Student: The target is [Ribosomal protein bS18]-alanine N-acetyltransferase from Eubacteriales.

Target sequence: MIRRAEEGDIGGITELEHSALLHPWDIGDIERLVSSEGKNALVYEEDGAIVGYIGYSLVLDEAEIGNICVLDRYRRRGIASSLLDAVGEDLRRRGVATVFLEVEDGNDPAKALYLKKGFEVISVRRDYYGAGRDAHIMRWIL

Starting binder: MSEEELREAFRRYFDRTRRRDPDLPKSTILREFLAARGGPPPKPFSDAEMRVYRDVLERYREELRRR

Co-folded model of the target and the binder:
């Protein structure tokens, strides 16, 4: 089930990032994500464990999606899609008008998910993640 | 660099960048500014960076209200 992340979840989110991402955020970054004003995370909990999460932030009427992670053995079950839906609902309730994200060129599964939700590519930034690693900047108008 | 120095330097960078690319997200402009200064890879903004971001958004919204 999806719920807002709490301080007790920081360890589990950190472990999830390290298992799912090549360049995970460190525990201090996750702590700030969960604890700092204007930053948020939702967790997907199943079988007493965190199997997915989404980090995001907002300032005034704008928001940015950070990382989405799902445990590999829980993939292709719609968990990332459900997490995005939950963020959208939260952001609408909080008066957010526009959501942005950056996704690496070549990350086709993530781009497909975002396009399906209504994000559109608005810019391409060369070398954003390093030499030869471009980003697509996407926008979702809520 | 102090938060005040960050704010002023970013404000100048932001103004230049928006003249060239008016539709670029403000958060993206801030991330590119930080990266050009040898900043960390894409990560959650620090508290200071969030305050600088909020200041830029507030100023932009005031400009829109004035036309």
């Amino acid at each position: 089930m999806i719920r807002r992340a709490e301080e007790g979840d920081i360890g589990g989110i950190t472990e999830l990032e390290h298992s799912a991402l090549l360049h995970p955020w460190d525990i201090g970054d996750i702590e700030r994500l969960v604890s700092s004003e204007g930053k948020n995370a939702l967790v997907y909990e199943e079988d007493g464990a965190i199997v997915g999460y989404i980090g995001y932030s907002l300032v005034l009427d704008e928001a940015e999606i950070g990382n989405i992670c799902v445990l590999d053995r829980y993939r292709r079950r719609g968990i990332a899609s459900s997490l995005l839906d939950a963020v959208g609902e939260d952001l609408r309730r909080r008066g957010v008008a526009t959501v942005f994200l950056e996704v690496e060129d070549g990350n086709d599964p993530a781009k497909a998910l975002y396009l399906k939700k209504g994000f559109e590519v608005i810019s391409v930034r060369r070398d954003y993640y390093g030499a030869g690693r471009d980003a697509h900047i996407m926008r979702w108008i809520l | 660099m102090s938060e005040e120095e960050l704010r002023e330097a970013f404000r100048r960078y932001f103004d230049r960048t928006r003249r060239r690319d008016p539709d670029l997200p403000k958060s993206t402009i801030l991330r590119e500014f930080l990266a050009a200064r040898g900043g960390p890879p894409p990560k959650p903004f620090s508290d200071a960076e969030m305050r600088v971001y909020r200041d830029v958004l507030e100023r932009y919204r005031e400009e829109l209200r004035r036309r």

Tutor: All structures and binding effects here are predicted from modelled interfaces, not measured.

Student: Would a binder carrying R31L and D47E outcompete the starting design?

Tutor: No, it is predicted to lose badly. R31, in the binder's second helix, pairs with target E64 and rests against Y128, while D47, in the third, pairs with target K39. The variant cannot be placed reliably. Losing arginine's charge may matter, but either substitution could be responsible.

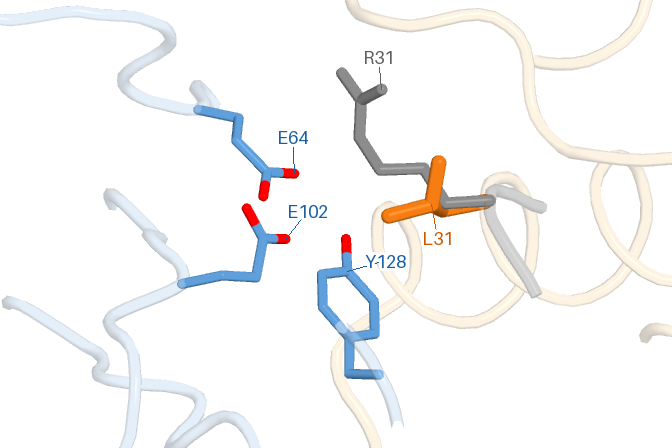
R31L near target E64, E102 and Y128, with the old side chain gray, the new one orange and target residues blue. The close-ups each come from a single predicted structure, whose polar contacts are dashed; the discussion ignores those that don't recur across predictions.

Student: Is T17A deleterious to binding?

Tutor: No, it is predicted to be neutral. Neither residue at this first-helix position keeps steady contact with the target. The starting design remains the working design.

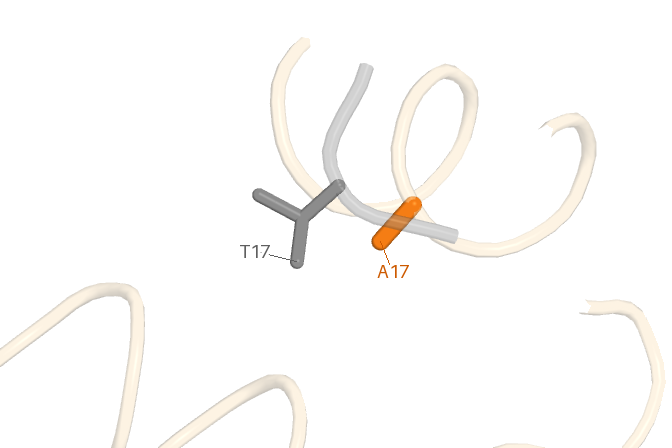
T17A, with no target residue close enough to draw.

Student: Which way does binding move with E32Q and F45L?

Tutor: Downward, in the prediction. Binder E32 forms a salt bridge with target R125 and touches Y128, and F45's backbone hydrogen-bonds to target K39. Glutamine lacks the charge for that bridge, but with no dependable model, the blame stays unassigned.

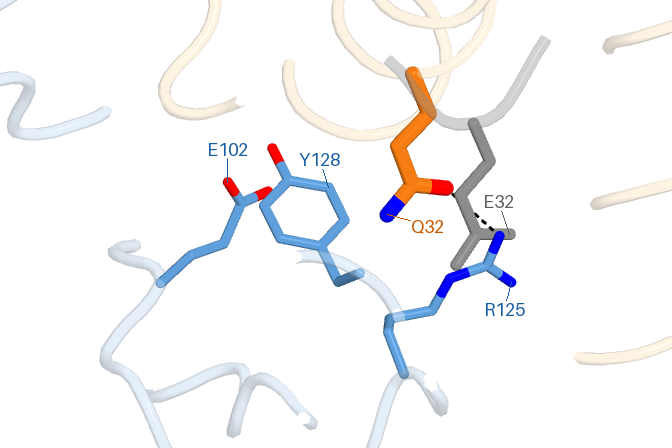
E32Q near target E102, R125 and Y128.

Student: What is D23E likely to do?

Tutor: Likely enhance binding. In the loop after the first helix, aspartate only grazes target I122. Glutamate, one carbon longer, forms a salt bridge with target R139, so reach probably explains the gain. This becomes the working design.

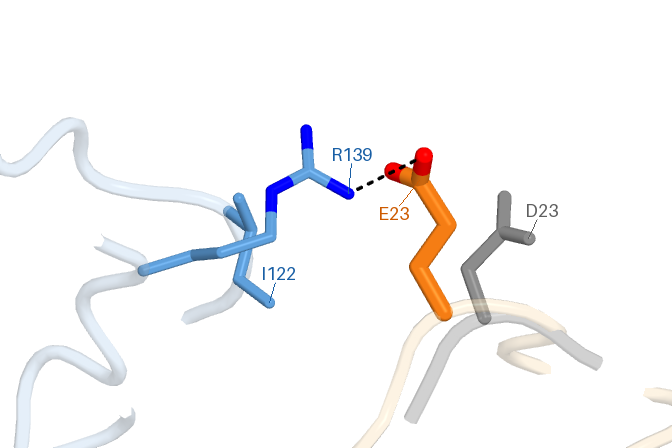
D23E near target I122 and R139.

Student: Would E23Y outcompete that design?

Tutor: No, it would plausibly lose. Tyrosine gives up the bridge to target R139 and merely brushes F100 and I122, suggesting that bulk cannot replace charge here.

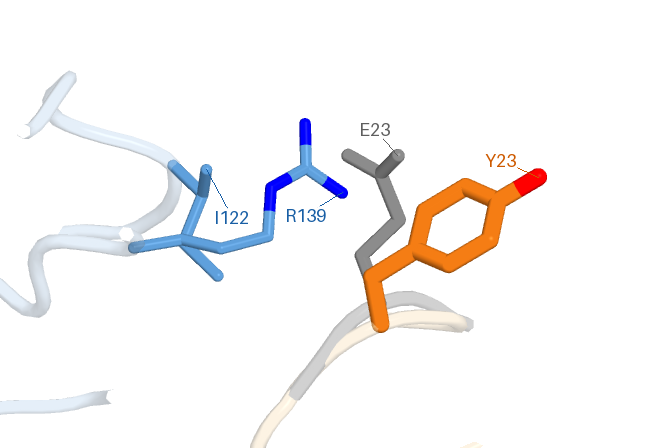
E23Y near target I122 and R139.

Student: Are E23V and P42K together deleterious?

Tutor: Yes, predicted binding weakens. Valine also forfeits the bridge to target R139. Lysine, in the loop before the third helix, keeps proline's backbone hydrogen bond to target W25 but loses its contact with Y128 and Y129. Either loss could contribute.

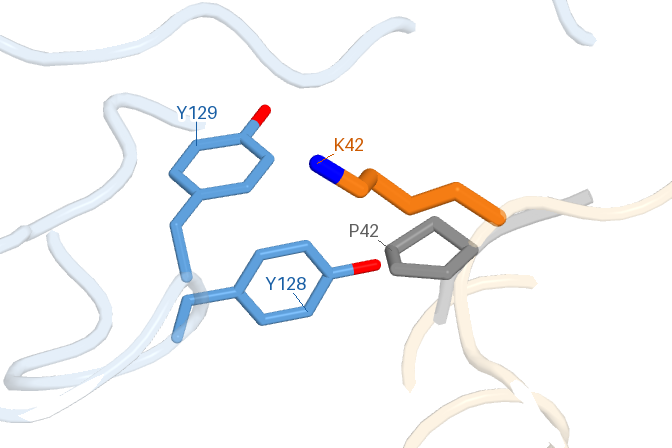
P42K near target Y128 and Y129.

Student: What direction does binding take with K26R and K43I?

Tutor: Sharply downward, as modelled. Binder K26 bridges to target D61 and E62. K43 lies against target W25 and pairs with D29, though close to the like-charged R32. Isoleucine cannot keep that pairing, but no trustworthy arrangement emerges to separate the substitutions.

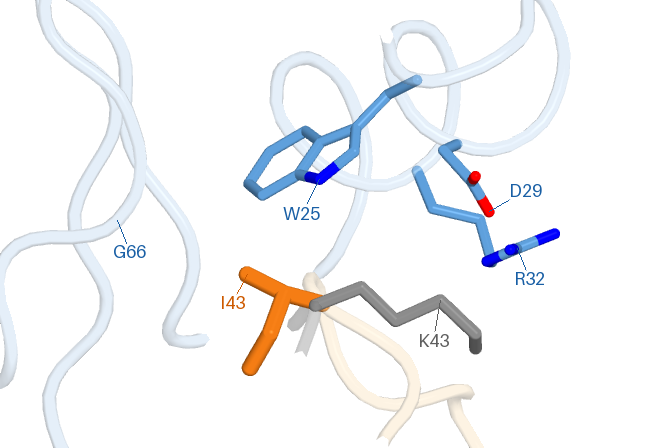
K43I near target W25, D29, R32 and G66.

Student: What should D47P do?

Tutor: Likely diminish binding. The salt bridge to target K39 goes, as does binder F45's backbone bond to it, and proline only skims target R32. Proline may both remove a useful charge and disturb the neighboring backbone.

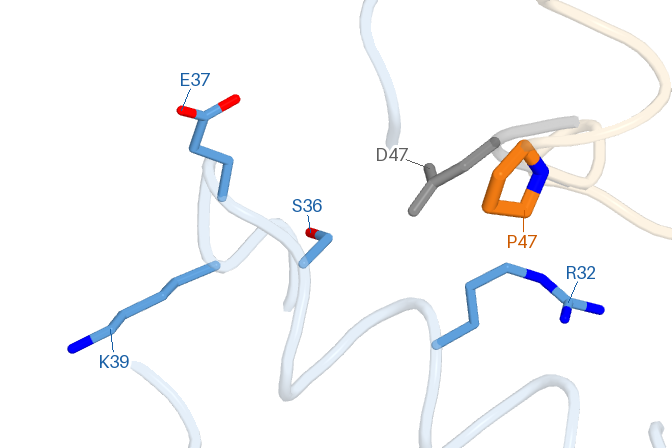
D47P near target R32, S36, E37 and K39.

Student: Would K43L with R54K beat the working design?

Tutor: No, it is expected to lose heavily. Binder K43 pairs with target D29, and R54, in the third helix, leans on target L60. The variant has no convincing placement. Another hydrophobic residue at 43 casts suspicion on that position without isolating it.

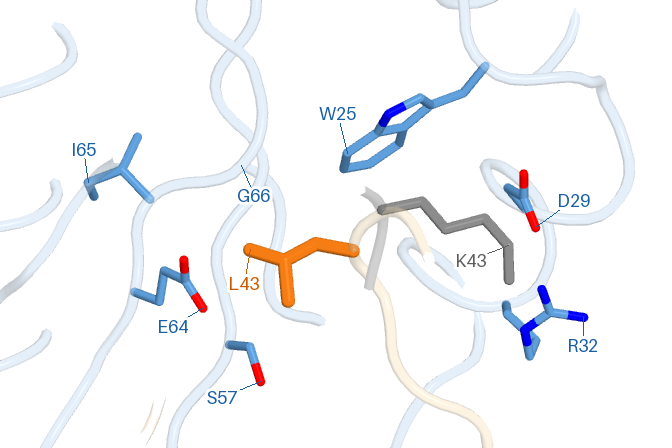
K43L near target W25, D29, R32, S57 and E64.

Student: Is L57Q harmful?

Tutor: Yes, by prediction. Leucine sits against target L60. Glutamine touches V59, L60 and E62 and hydrogen-bonds to D61, so extra contacts need not help. Perhaps this greasy patch prefers a nonpolar partner.

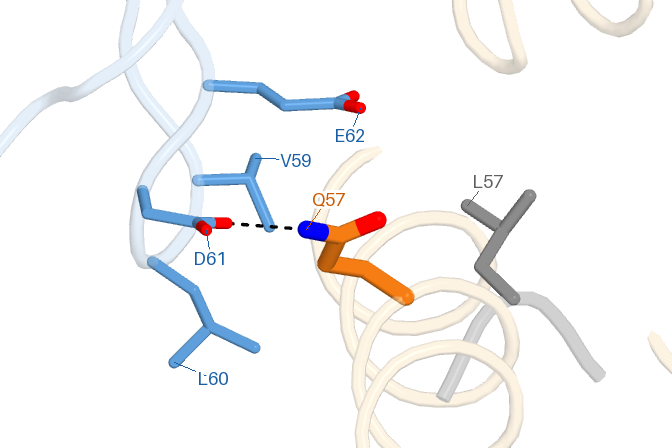
L57Q near target V59, L60, D61 and E62.

Student: Which way does R18Y shift binding?

Tutor: Predicted binding deteriorates. This first-helix arginine lightly touches target E62, whereas tyrosine makes no lasting contact. Losing positive charge near an acidic patch might matter, though such faint contact explains little.

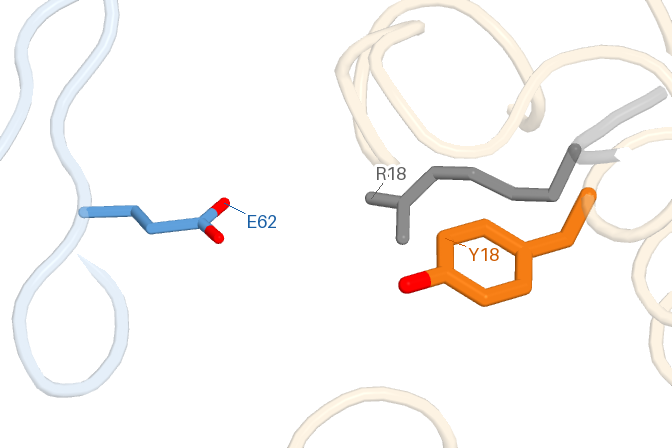
R18Y near target E62.

Student: What are P44A and F45W likely to do?

Tutor: Likely diminish binding. Proline's contacts with target W25 and K39 give way to alanine's with D29 and L33. Tryptophan makes only glancing contacts, losing phenylalanine's hold on target V59 and backbone bond to K39. The loop seems to resettle, and binder K43 and D47 lose their salt bridges.

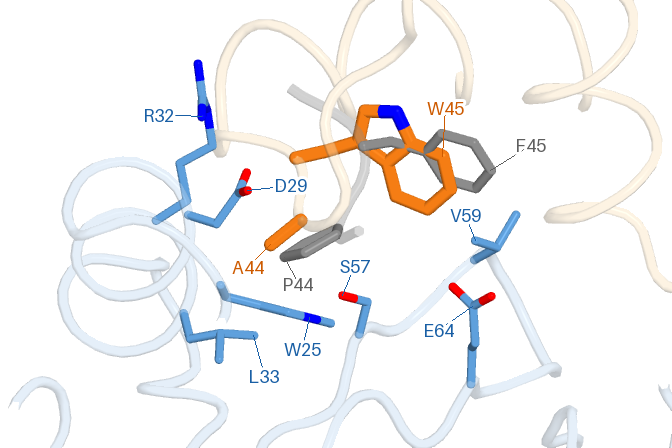
P44A and F45W near target W25, D29, L33, V59 and E64.

Student: Would P25K with F45L outcompete the working design?

Tutor: No, it would plausibly lose by a wide margin. Binder P25 nestles against target F100 and I137, a hydrophobic surface that seems ill suited to lysine. But F45, against target V59, changes too, and the modelled complex is too uncertain to tell their effects apart.

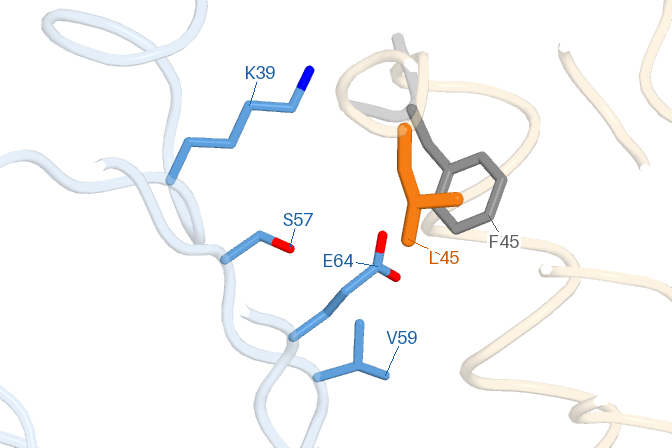
F45L near target K39, S57, V59 and E64.

Student: Are T28N and R31K deleterious?

Tutor: Yes, the prediction worsens. Asparagine keeps threonine's hydrogen bond to target E102 and contact with I137. Lysine keeps arginine's bridge to target E64 and adds E102. These local contacts don't explain the decline, though binder E23 loses its bridge to target R139.

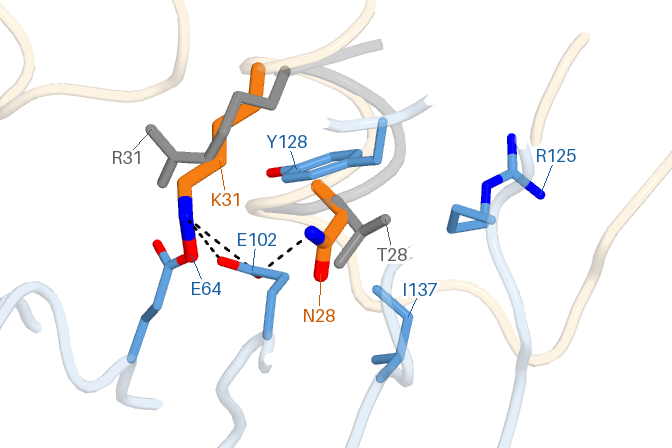
T28N and R31K near target E64, E102, R125, Y128 and I137.

Student: What direction does P42Y take binding?

Tutor: Downward, as computed. Tyrosine retains the backbone bond to target W25 but trades proline's contact with Y128 and Y129 for H23. Contacts also shift elsewhere, so the cause is unclear.

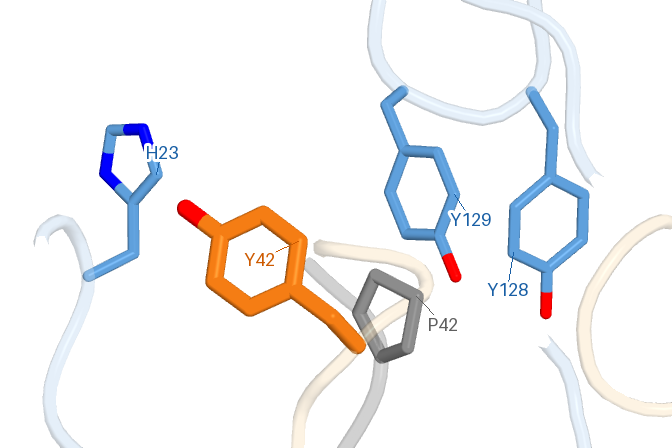
P42Y near target H23, Y128 and Y129.

Student: What is expected of D21E?

Tutor: Weaker predicted binding. Both loop residues bridge to target R125, but only aspartate also hydrogen-bonds to S123. Binder T28 loses its bond to target E102 too. The shorter acid apparently fits better here.

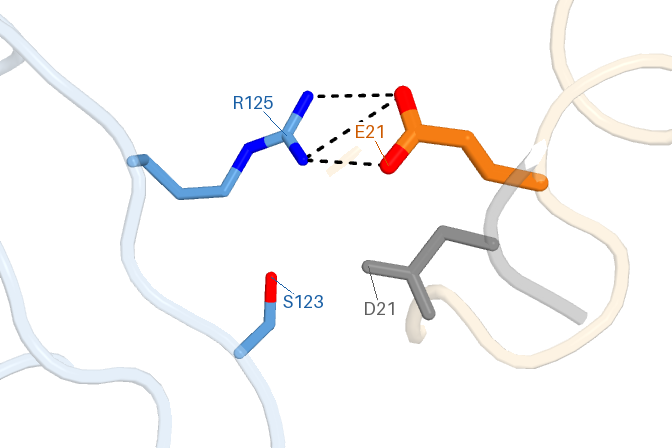
D21E near target S123 and R125.

Student: Would F45Y outcompete the working design?

Tutor: No, it is predicted to fall far behind. Tyrosine keeps the backbone bond to target K39 and gains a hydrogen bond to E64, but loses phenylalanine's contact with V59. Accommodating the hydroxyl may shift the binder, whose E23 no longer pairs with target R139.

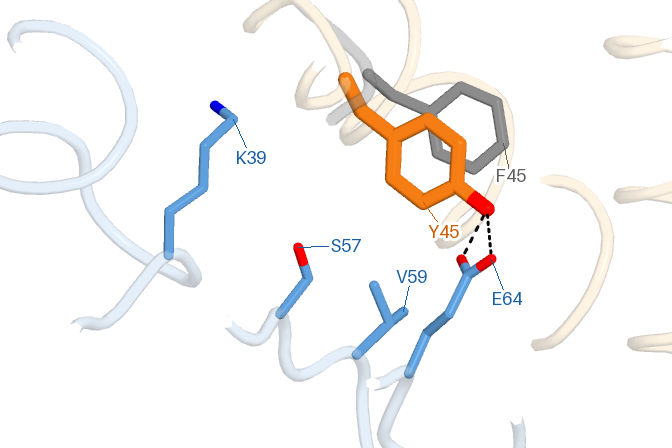
F45Y near target K39, S57, V59 and E64.

Student: Is K26A deleterious?

Tutor: No, it is predicted to be advantageous. Early in the second helix, lysine bridges to target D61 and E62, while alanine scarcely reaches E62. Elsewhere, binder P25 regains target I122, D47 bonds to target S36 and M50 meets target G38. A small side chain may allow better seating, though the contacts don't settle it. The working design now carries D23E and K26A.

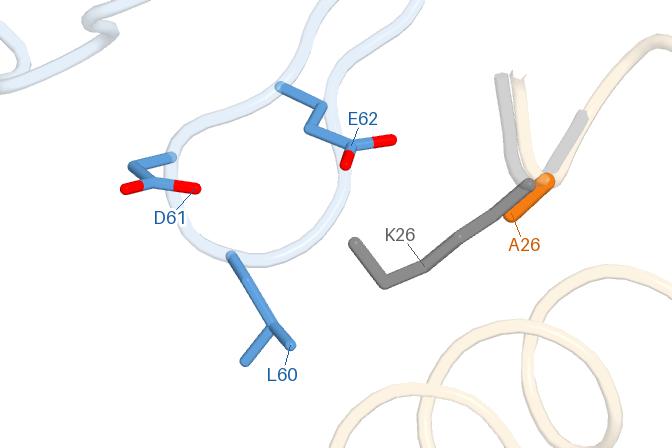
K26A near target L60, D61 and E62.

Student: Which way does binding go with G39V and P42W?

Tutor: Upward, in the prediction. Neither glycine nor valine at binder loop position 39 holds a steady contact. Tryptophan exchanges proline's contact with target Y128 for H23 and a backbone bond to W25, while binder P41 takes up Y128. Tyrosine made similar contacts and fared worse, so tryptophan's larger ring, valine's effect on the loop or the K26A background could matter. Both substitutions are kept.

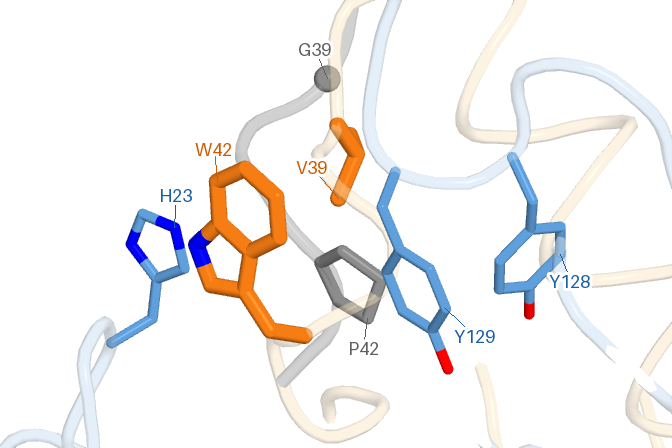
G39V and P42W near target H23, Y128 and Y129.

Student: Which design is best overall?

Tutor: The one carrying D23E, K26A, G39V and P42W. It is predicted to bind far better than the start, with a confidently modelled interface.

Final binder: MSEEELREAFRRYFDRTRRRDPELPASTILREFLAARGVPPWKPFSDAEMRVYRDVLERYREELRRR

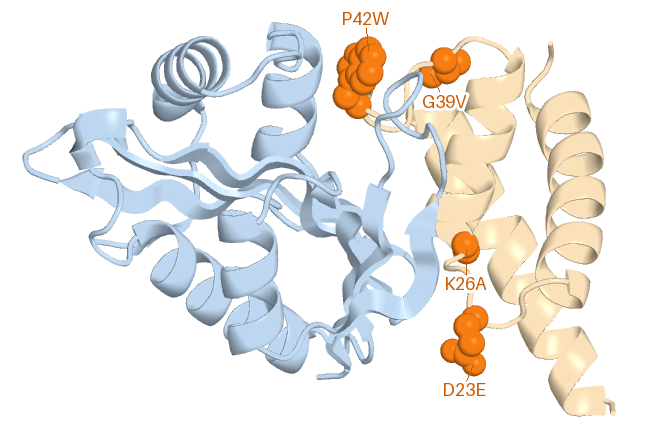
The final complex, with the target pale blue, the binder pale orange and side chains that differ from the start as orange spheres.

Student: What does this target want from a binder?

Tutor: The predictions favor acids of the right length facing its arginines: binder D21 and E32 toward R125, and the longer E23 toward R139. Basic binder residues meet its acids, with R31 at target E64 and R61 at target D61 and E62.

They also favor nonpolar contact. Binder P25 covers target F100, I122 and I137, while P41, W42 and P44 meet target Y128, Y129, H23 and W25. Along the third helix, M50, Y53, R54 and L57 line target V59 and L60. Alanine is preferred to lysine at binder position 26, and W42 is supported only alongside V39.

The predictions argue against tyrosine at binder positions 18, 23, 42 or 45, glutamate at 21, proline at 47 and glutamine at 57. Hydrophobic replacements for K43 also look risky, though they appear only in pairs. Above all, an added hydrogen bond or salt bridge is no guarantee of better predicted binding.